# Editing a nanobody against a HigA family antidote

A proline within a helix stands out, because its ring leaves no backbone NH to donate a hydrogen bond. One such proline marks the site we examine on the addiction module HigA family antidote from Halomonas, whose sequence here may be a single domain.

Target: MIHTNRKPSTIGEILTHEFLEPLDFSQIQLAEKMDVPPQLVNEICRGRRAVTEDIAIMLGRVFGNTPQFWLNLQQMSDLWEATHDAKR

Starting nanobody (VHH): QVQLVESGGGLVQAGGSLRLSCAASGSSVRGAIMGWYRQAPGKQRELVATIYADDSTIYADSVKGRFTISRDNAKNTVYLQMNSLKPEDTAVYYCRHFINVRGGLVSYWGQGTQVTVSS

Numbering is sequential along each chain, not by an antibody scheme. All structures and effects on binding are computed, not measured. Each candidate makes one edit to the binder and is compared with the best design so far.

## Candidate 1

Problem: If the binder carried Leu105→Glu in CDR3, would its predicted binding get stronger?

Solution: No, it would weaken. Neither version settles into a reliable pose, so the comparison is uncertain and contacts cannot explain it. Leu105 stays.

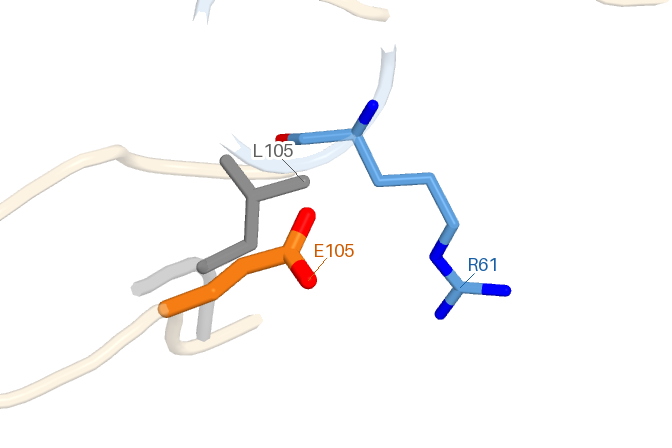
Leu105→Glu near target Arg61, with the old binder laid onto the new pose; in close-ups the old side chain is gray, the new one orange and target residues blue. These views use one predicted model apiece and draw its polar contacts as dashes; the text follows the consensus of the predictions, so the two can differ.

## Candidate 2

Problem: Is Gly103→Phe in CDR3 likely to strengthen predicted binding?

Solution: Yes, likely. A credible pose now emerges, although Phe103 only grazes the target's Ile14 and Glu18. Replacing flexible glycine may help by restricting the loop's shape. The edit is carried forward.

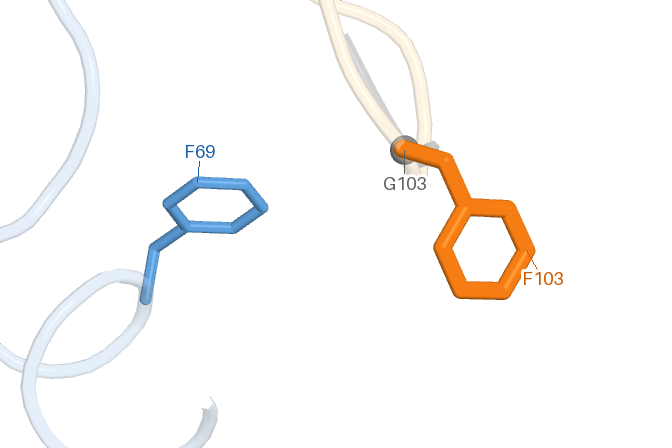
Gly103→Phe, with target Phe69.

## Candidate 3

Problem: Would Asn100→Phe in CDR3 be a predicted gain or loss for binding?

Solution: A large loss. Asn100 hydrogen-bonds to the backbone of the target's Phe63 and to Asn65, against which it also packs. A phenyl ring cannot make those bonds, which probably explains why the pose becomes unreliable. We keep Asn100.

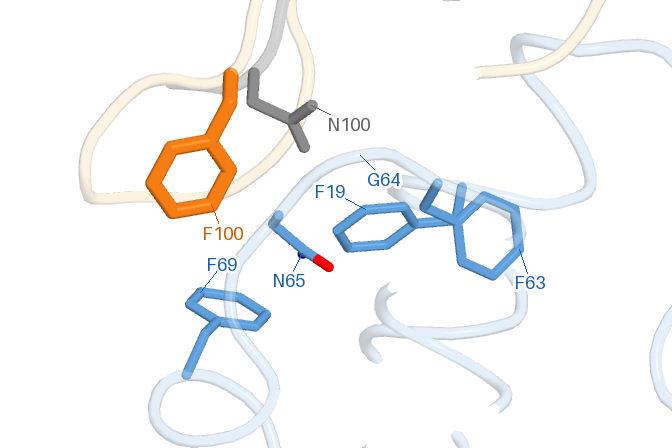
Asn100→Phe, with target Phe19, Phe63, Gly64, Asn65 and Phe69.

## Candidate 4

Problem: Does Phe98→Val in CDR3 compromise predicted binding?

Solution: Yes, it does. Phe98 rests against the target's helical proline, Pro22, and its neighbour Leu23. With valine the binder has no dependable placement, perhaps because the short side chain cannot cover this nonpolar patch. Phe98 remains.

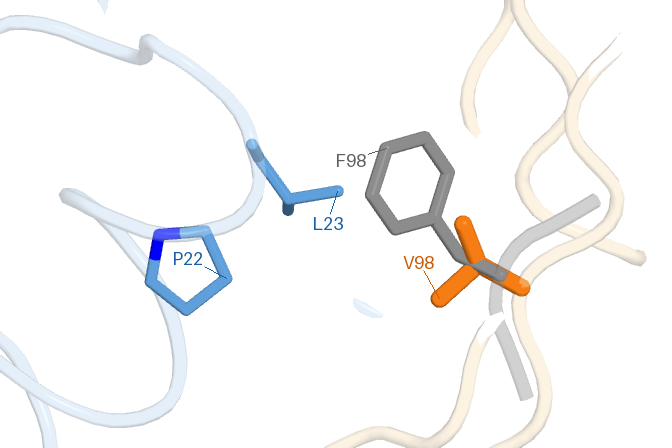
Phe98→Val, with target Pro22 and Leu23.

## Candidate 5

Problem: With Gly31→Ser in CDR1, would the binder be expected to hold more tightly?

Solution: No, binding would stay about the same. Both residues merely brush the target's Gly64, so the added hydroxyl appears to offer little. The edit is not adopted.

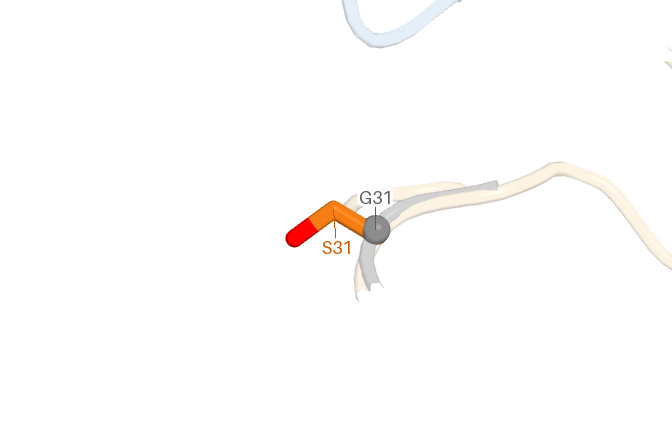
Gly31→Ser, with no target residue close enough to be drawn.

## Candidate 6

Problem: Is Phe98→Arg in CDR3 likely to improve predicted binding?

Solution: No, it probably weakens it greatly, and the pose becomes uncertain. Arginine has length, but it brings a charge where the ring meets the target's Pro22 and Leu23, and neither side chain can compensate for one. Phe98 stays.

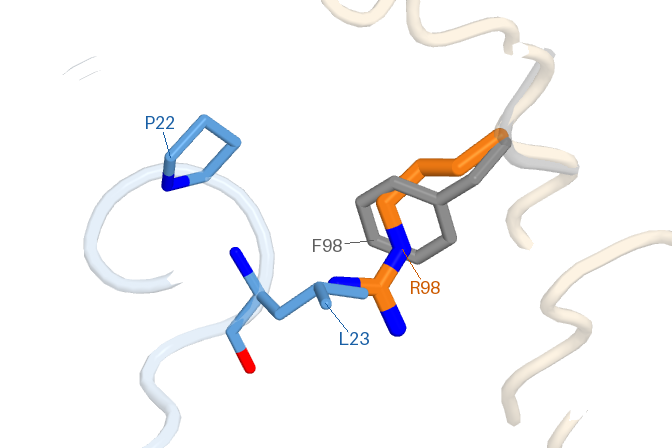
Phe98→Arg near target Pro22 and Leu23, with the variant laid onto the earlier design's pose.

## Candidate 7

Problem: Would Gly104→Leu in CDR3 be a gain or a loss for modelled binding?

Solution: A large loss. Gly104 lightly touches the target's Glu18 and Phe19, while the leucine variant finds no trustworthy pose. There may be no room for a side chain, or the loop may need a bend that glycine makes easily. Gly104 is retained.

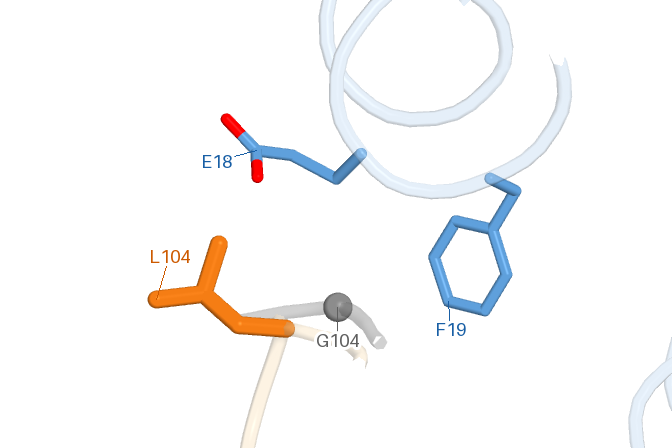
Gly104→Leu, with target Glu18 and Phe19.

## Candidate 8

Problem: Does Arg96→Trp in CDR3 harm predicted binding?

Solution: Yes, severely. Arg96 hydrogen-bonds to the backbone of the target's Pro22, whose carbonyl can accept a bond even though its nitrogen cannot donate one. Rigid, bulky tryptophan presumably cannot reproduce that reach, and the pose is no longer dependable. We keep Arg96.

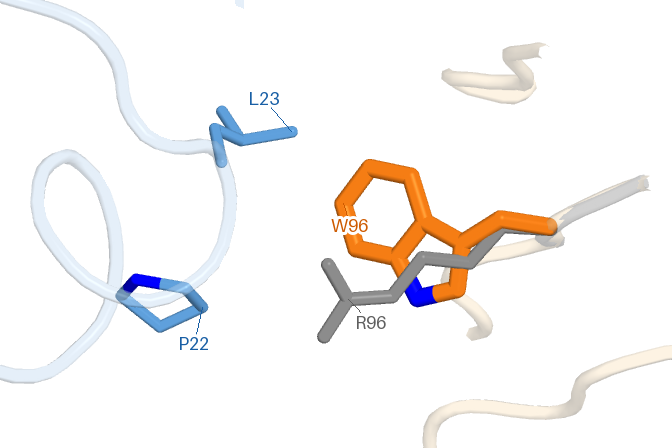
Arg96→Trp near target Pro22 and Leu23, with the variant laid onto the earlier design's pose.

## Candidate 9

Problem: If CDR3 carried Phe103→Leu, would predicted binding get stronger?

Solution: No, it would stay about level. Leucine keeps the faint contacts with the target's Ile14 and Glu18 and adds equally faint ones with Phe19 and Phe69. An aromatic ring therefore seems unnecessary here, but with nothing gained, Phe103 stays.

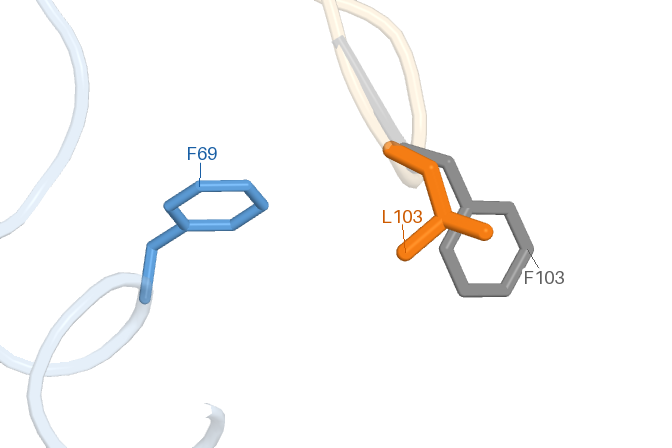
Phe103→Leu, with target Phe69.

## Candidate 10

Problem: Is Tyr52→Phe in CDR2 likely to strengthen modelled binding?

Solution: Yes, and by a lot. Tyr52 lies against the target's Phe25 and Lys33, whereas Phe52 lies against Phe25 and Val62. Without its hydroxyl, the ring plausibly sits better among nonpolar neighbours. The gain comes even though the target's Lys33 loses a hydrogen bond from binder Ser56 and packing from binder Ile58. This becomes the best design so far.

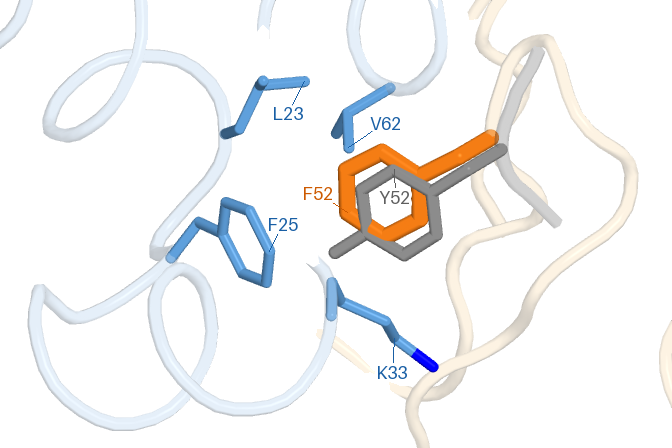
Tyr52→Phe, with target Leu23, Phe25, Lys33 and Val62.

## Candidate 11

Problem: Would Phe98→Ile in CDR3 be a computed gain or loss for binding?

Solution: A large loss, with no reliable pose. Isoleucine is hydrophobic, yet like valine and arginine it fails to replace the ring on the target's Pro22 and Leu23. Together these results suggest that the broad, flat shape matters. Phe98 remains.

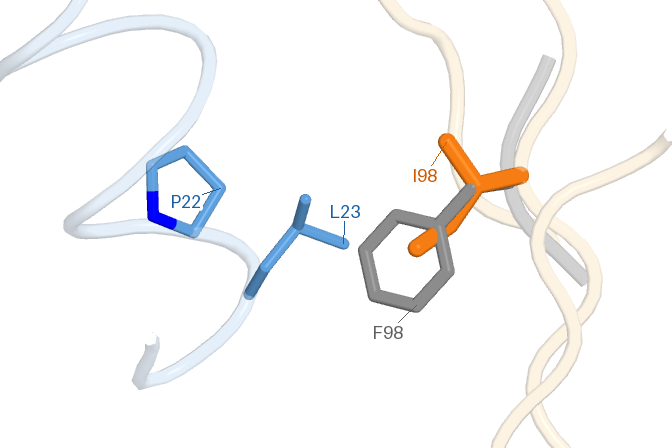
Phe98→Ile, with target Pro22 and Leu23.

## Candidate 12

Problem: Does Arg102→Pro in CDR3 compromise predicted binding?

Solution: No, it roughly matches the best design so far. Either residue only skims the target's Phe69. Binder Asn100 gains a hydrogen bond to the backbone of target Gly64, while binder Phe103 loses packing on target Leu73, and these changes may cancel. Arg102 is kept.

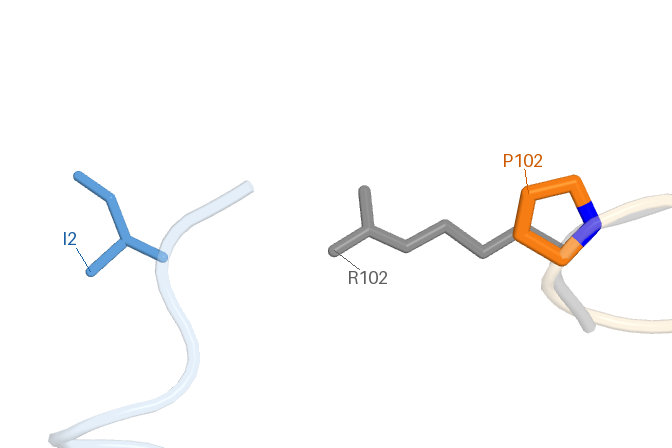
Arg102→Pro, with target Ile2.

## Candidate 13

Problem: With Ala53→Tyr in CDR2, would predicted binding get stronger?

Solution: No, it would weaken sharply. Ala53 shares a backbone-to-backbone hydrogen bond with the target's Val62; Tyr53 loses it and leans on Gly64 instead. Binder Asp54 also loses its packing on target Arg61. At target Lys33, binder Ser56 trades packing for a hydrogen bond, Ile58 regains contact and Thr57 loses a backbone hydrogen bond. The large ring seems to push the loop out of position, so Ala53 stays.

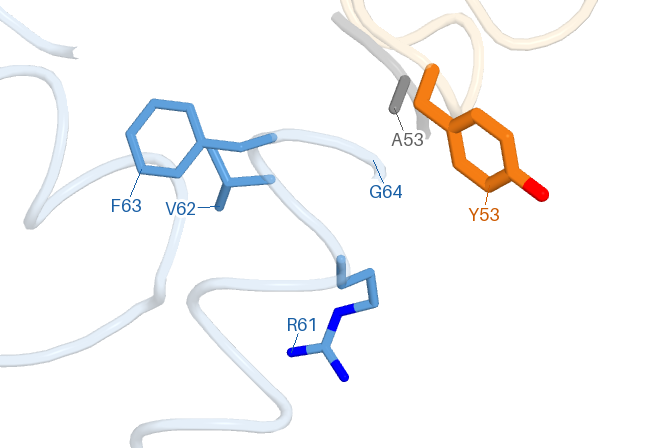
Ala53→Tyr, with target Arg61, Val62, Phe63 and Gly64.

## Candidate 14

Problem: Is Thr50→Asp in CDR2 likely to strengthen computed binding?

Solution: No, it probably weakens it. Thr50 has no steady target contact, while Asp50 just reaches the target's Leu23, a poor partner for a carboxylate that prefers water. Binder Ser56 and Ile58 recover their hydrogen bond and packing with target Lys33, but this apparently does not compensate. We keep Thr50.

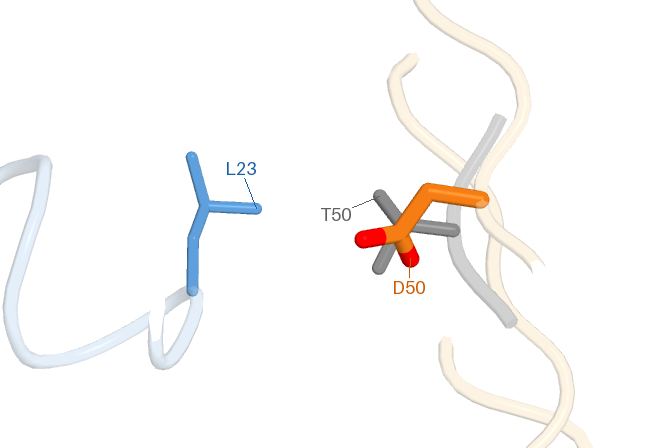
Thr50→Asp, with target Leu23.

## Candidate 15

Problem: Would Leu105→Met in CDR3 be a predicted gain or loss for binding?

Solution: A large loss. Both residues pack against the target's Phe19 and Leu23 and share a backbone hydrogen bond with Glu18. Binder Ser56 and Asn100 even gain hydrogen bonds, to target Lys33 and the Gly64 backbone respectively. The contacts do not explain the drop, though leucine's branched shape may fit better. Leu105 stays.

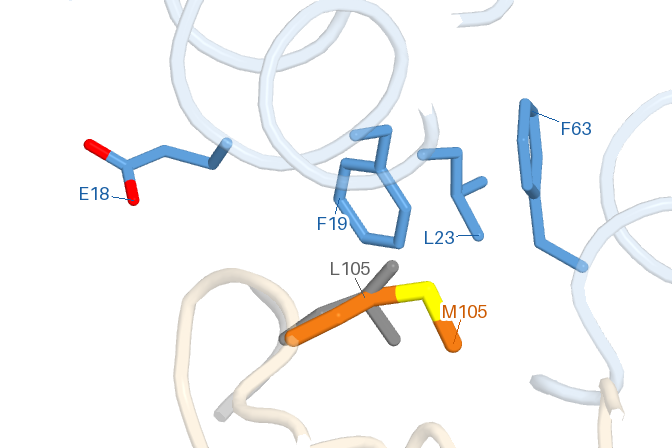
Leu105→Met, with target Glu18, Phe19, Leu23 and Phe63.

## Candidate 16

Problem: Does Leu105→Lys in CDR3 compromise modelled binding?

Solution: Yes, heavily, and the binder can no longer be placed with confidence. Lysine brings a charge where leucine meets the target's nonpolar Phe19 and Leu23. Since glutamate and uncharged methionine also fare worse, both shape and hydrophobicity probably count. Leu105 is retained.

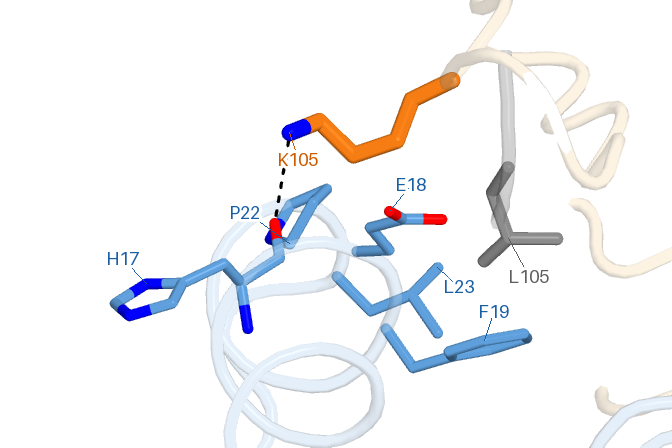
Leu105→Lys, with target His17, Glu18, Phe19, Pro22 and Leu23.

## Candidate 17

Problem: If the binder carried Ser56→Ile in CDR2, would its expected binding get stronger?

Solution: No, it would weaken. Both side chains sit against the target's Lys33, so the contacts offer no clear reason. A small polar residue may simply suit the lysine's surroundings better. Ser56 remains.

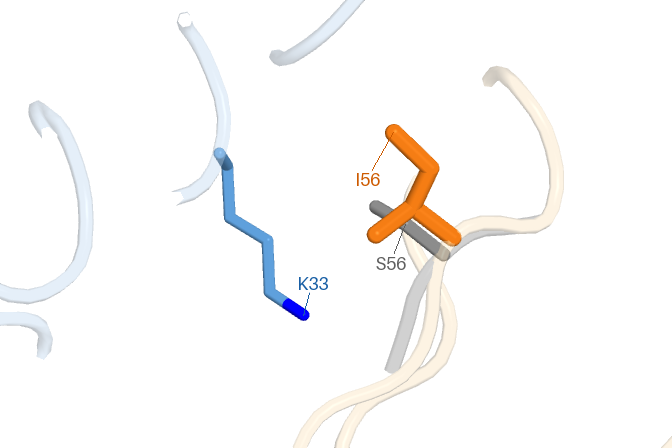
Ser56→Ile, with target Lys33.

## Candidate 18

Problem: Is Asp54→Asn in CDR2 likely to strengthen predicted binding?

Solution: Yes, greatly. Aspartate might seem the natural partner for the target's Arg61, but it only packs there, without a salt bridge. Asn54 keeps that packing and adds a backbone-to-backbone hydrogen bond with Arg61, while binder Ile58 gains contact with target Gln29. The neutral amide may let the loop settle closer. The edit is kept.

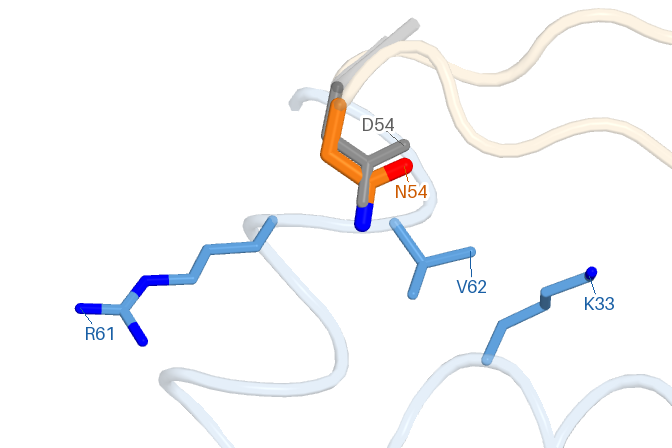
Asp54→Asn, with target Lys33, Arg61 and Val62.

## What this target wants from a binder

The best design overall combines Gly103→Phe, Tyr52→Phe and Asp54→Asn. It has a confidently modelled interface and is predicted to bind far better than the start.

Final nanobody: QVQLVESGGGLVQAGGSLRLSCAASGSSVRGAIMGWYRQAPGKQRELVATIFANDSTIYADSVKGRFTISRDNAKNTVYLQMNSLKPEDTAVYYCRHFINVRFGLVSYWGQGTQVTVSS

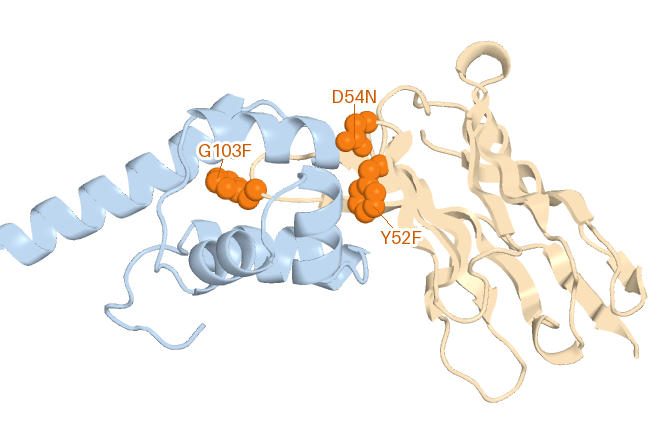
The final complex, with the target pale blue, the binder pale orange and side chains that differ from the start as orange spheres.

The predictions favor well-fitted hydrophobic side chains on the target's nonpolar surface: binder Phe52 on Phe25 and Val62, Phe98 on Leu23, and Leu105 on Phe19 and Leu23. Three binder residues never edited add packing: Ile33 on Leu23 and Phe63, Ile58 on Phe25 and Gln29, and framework Leu47 on Asp24.

They also favor hydrogen bonds to the target's main chain. In CDR2, small Ala53 and neutral Asn54 pair their backbones with Val62 and Arg61, while Ser56 and Thr57 engage the target's Lys33. In CDR3, long Arg96 reaches the backbone of Pro22, and the amide-bearing Asn100 bonds to the Phe63 backbone and to Asn65. Binder position 103 does about equally well with phenylalanine or leucine, and positions 31 and 102 tolerate the edits tried.

The predictions disfavor a hydroxyl on the ring at binder position 52, added bulk at 53, 56 or 104, large aromatics at 96 or 100, and the charges tried at 50, 54, 98 and 105. At 98 and 105, even the other hydrophobic residues tried fall short, so shape appears to matter alongside chemistry.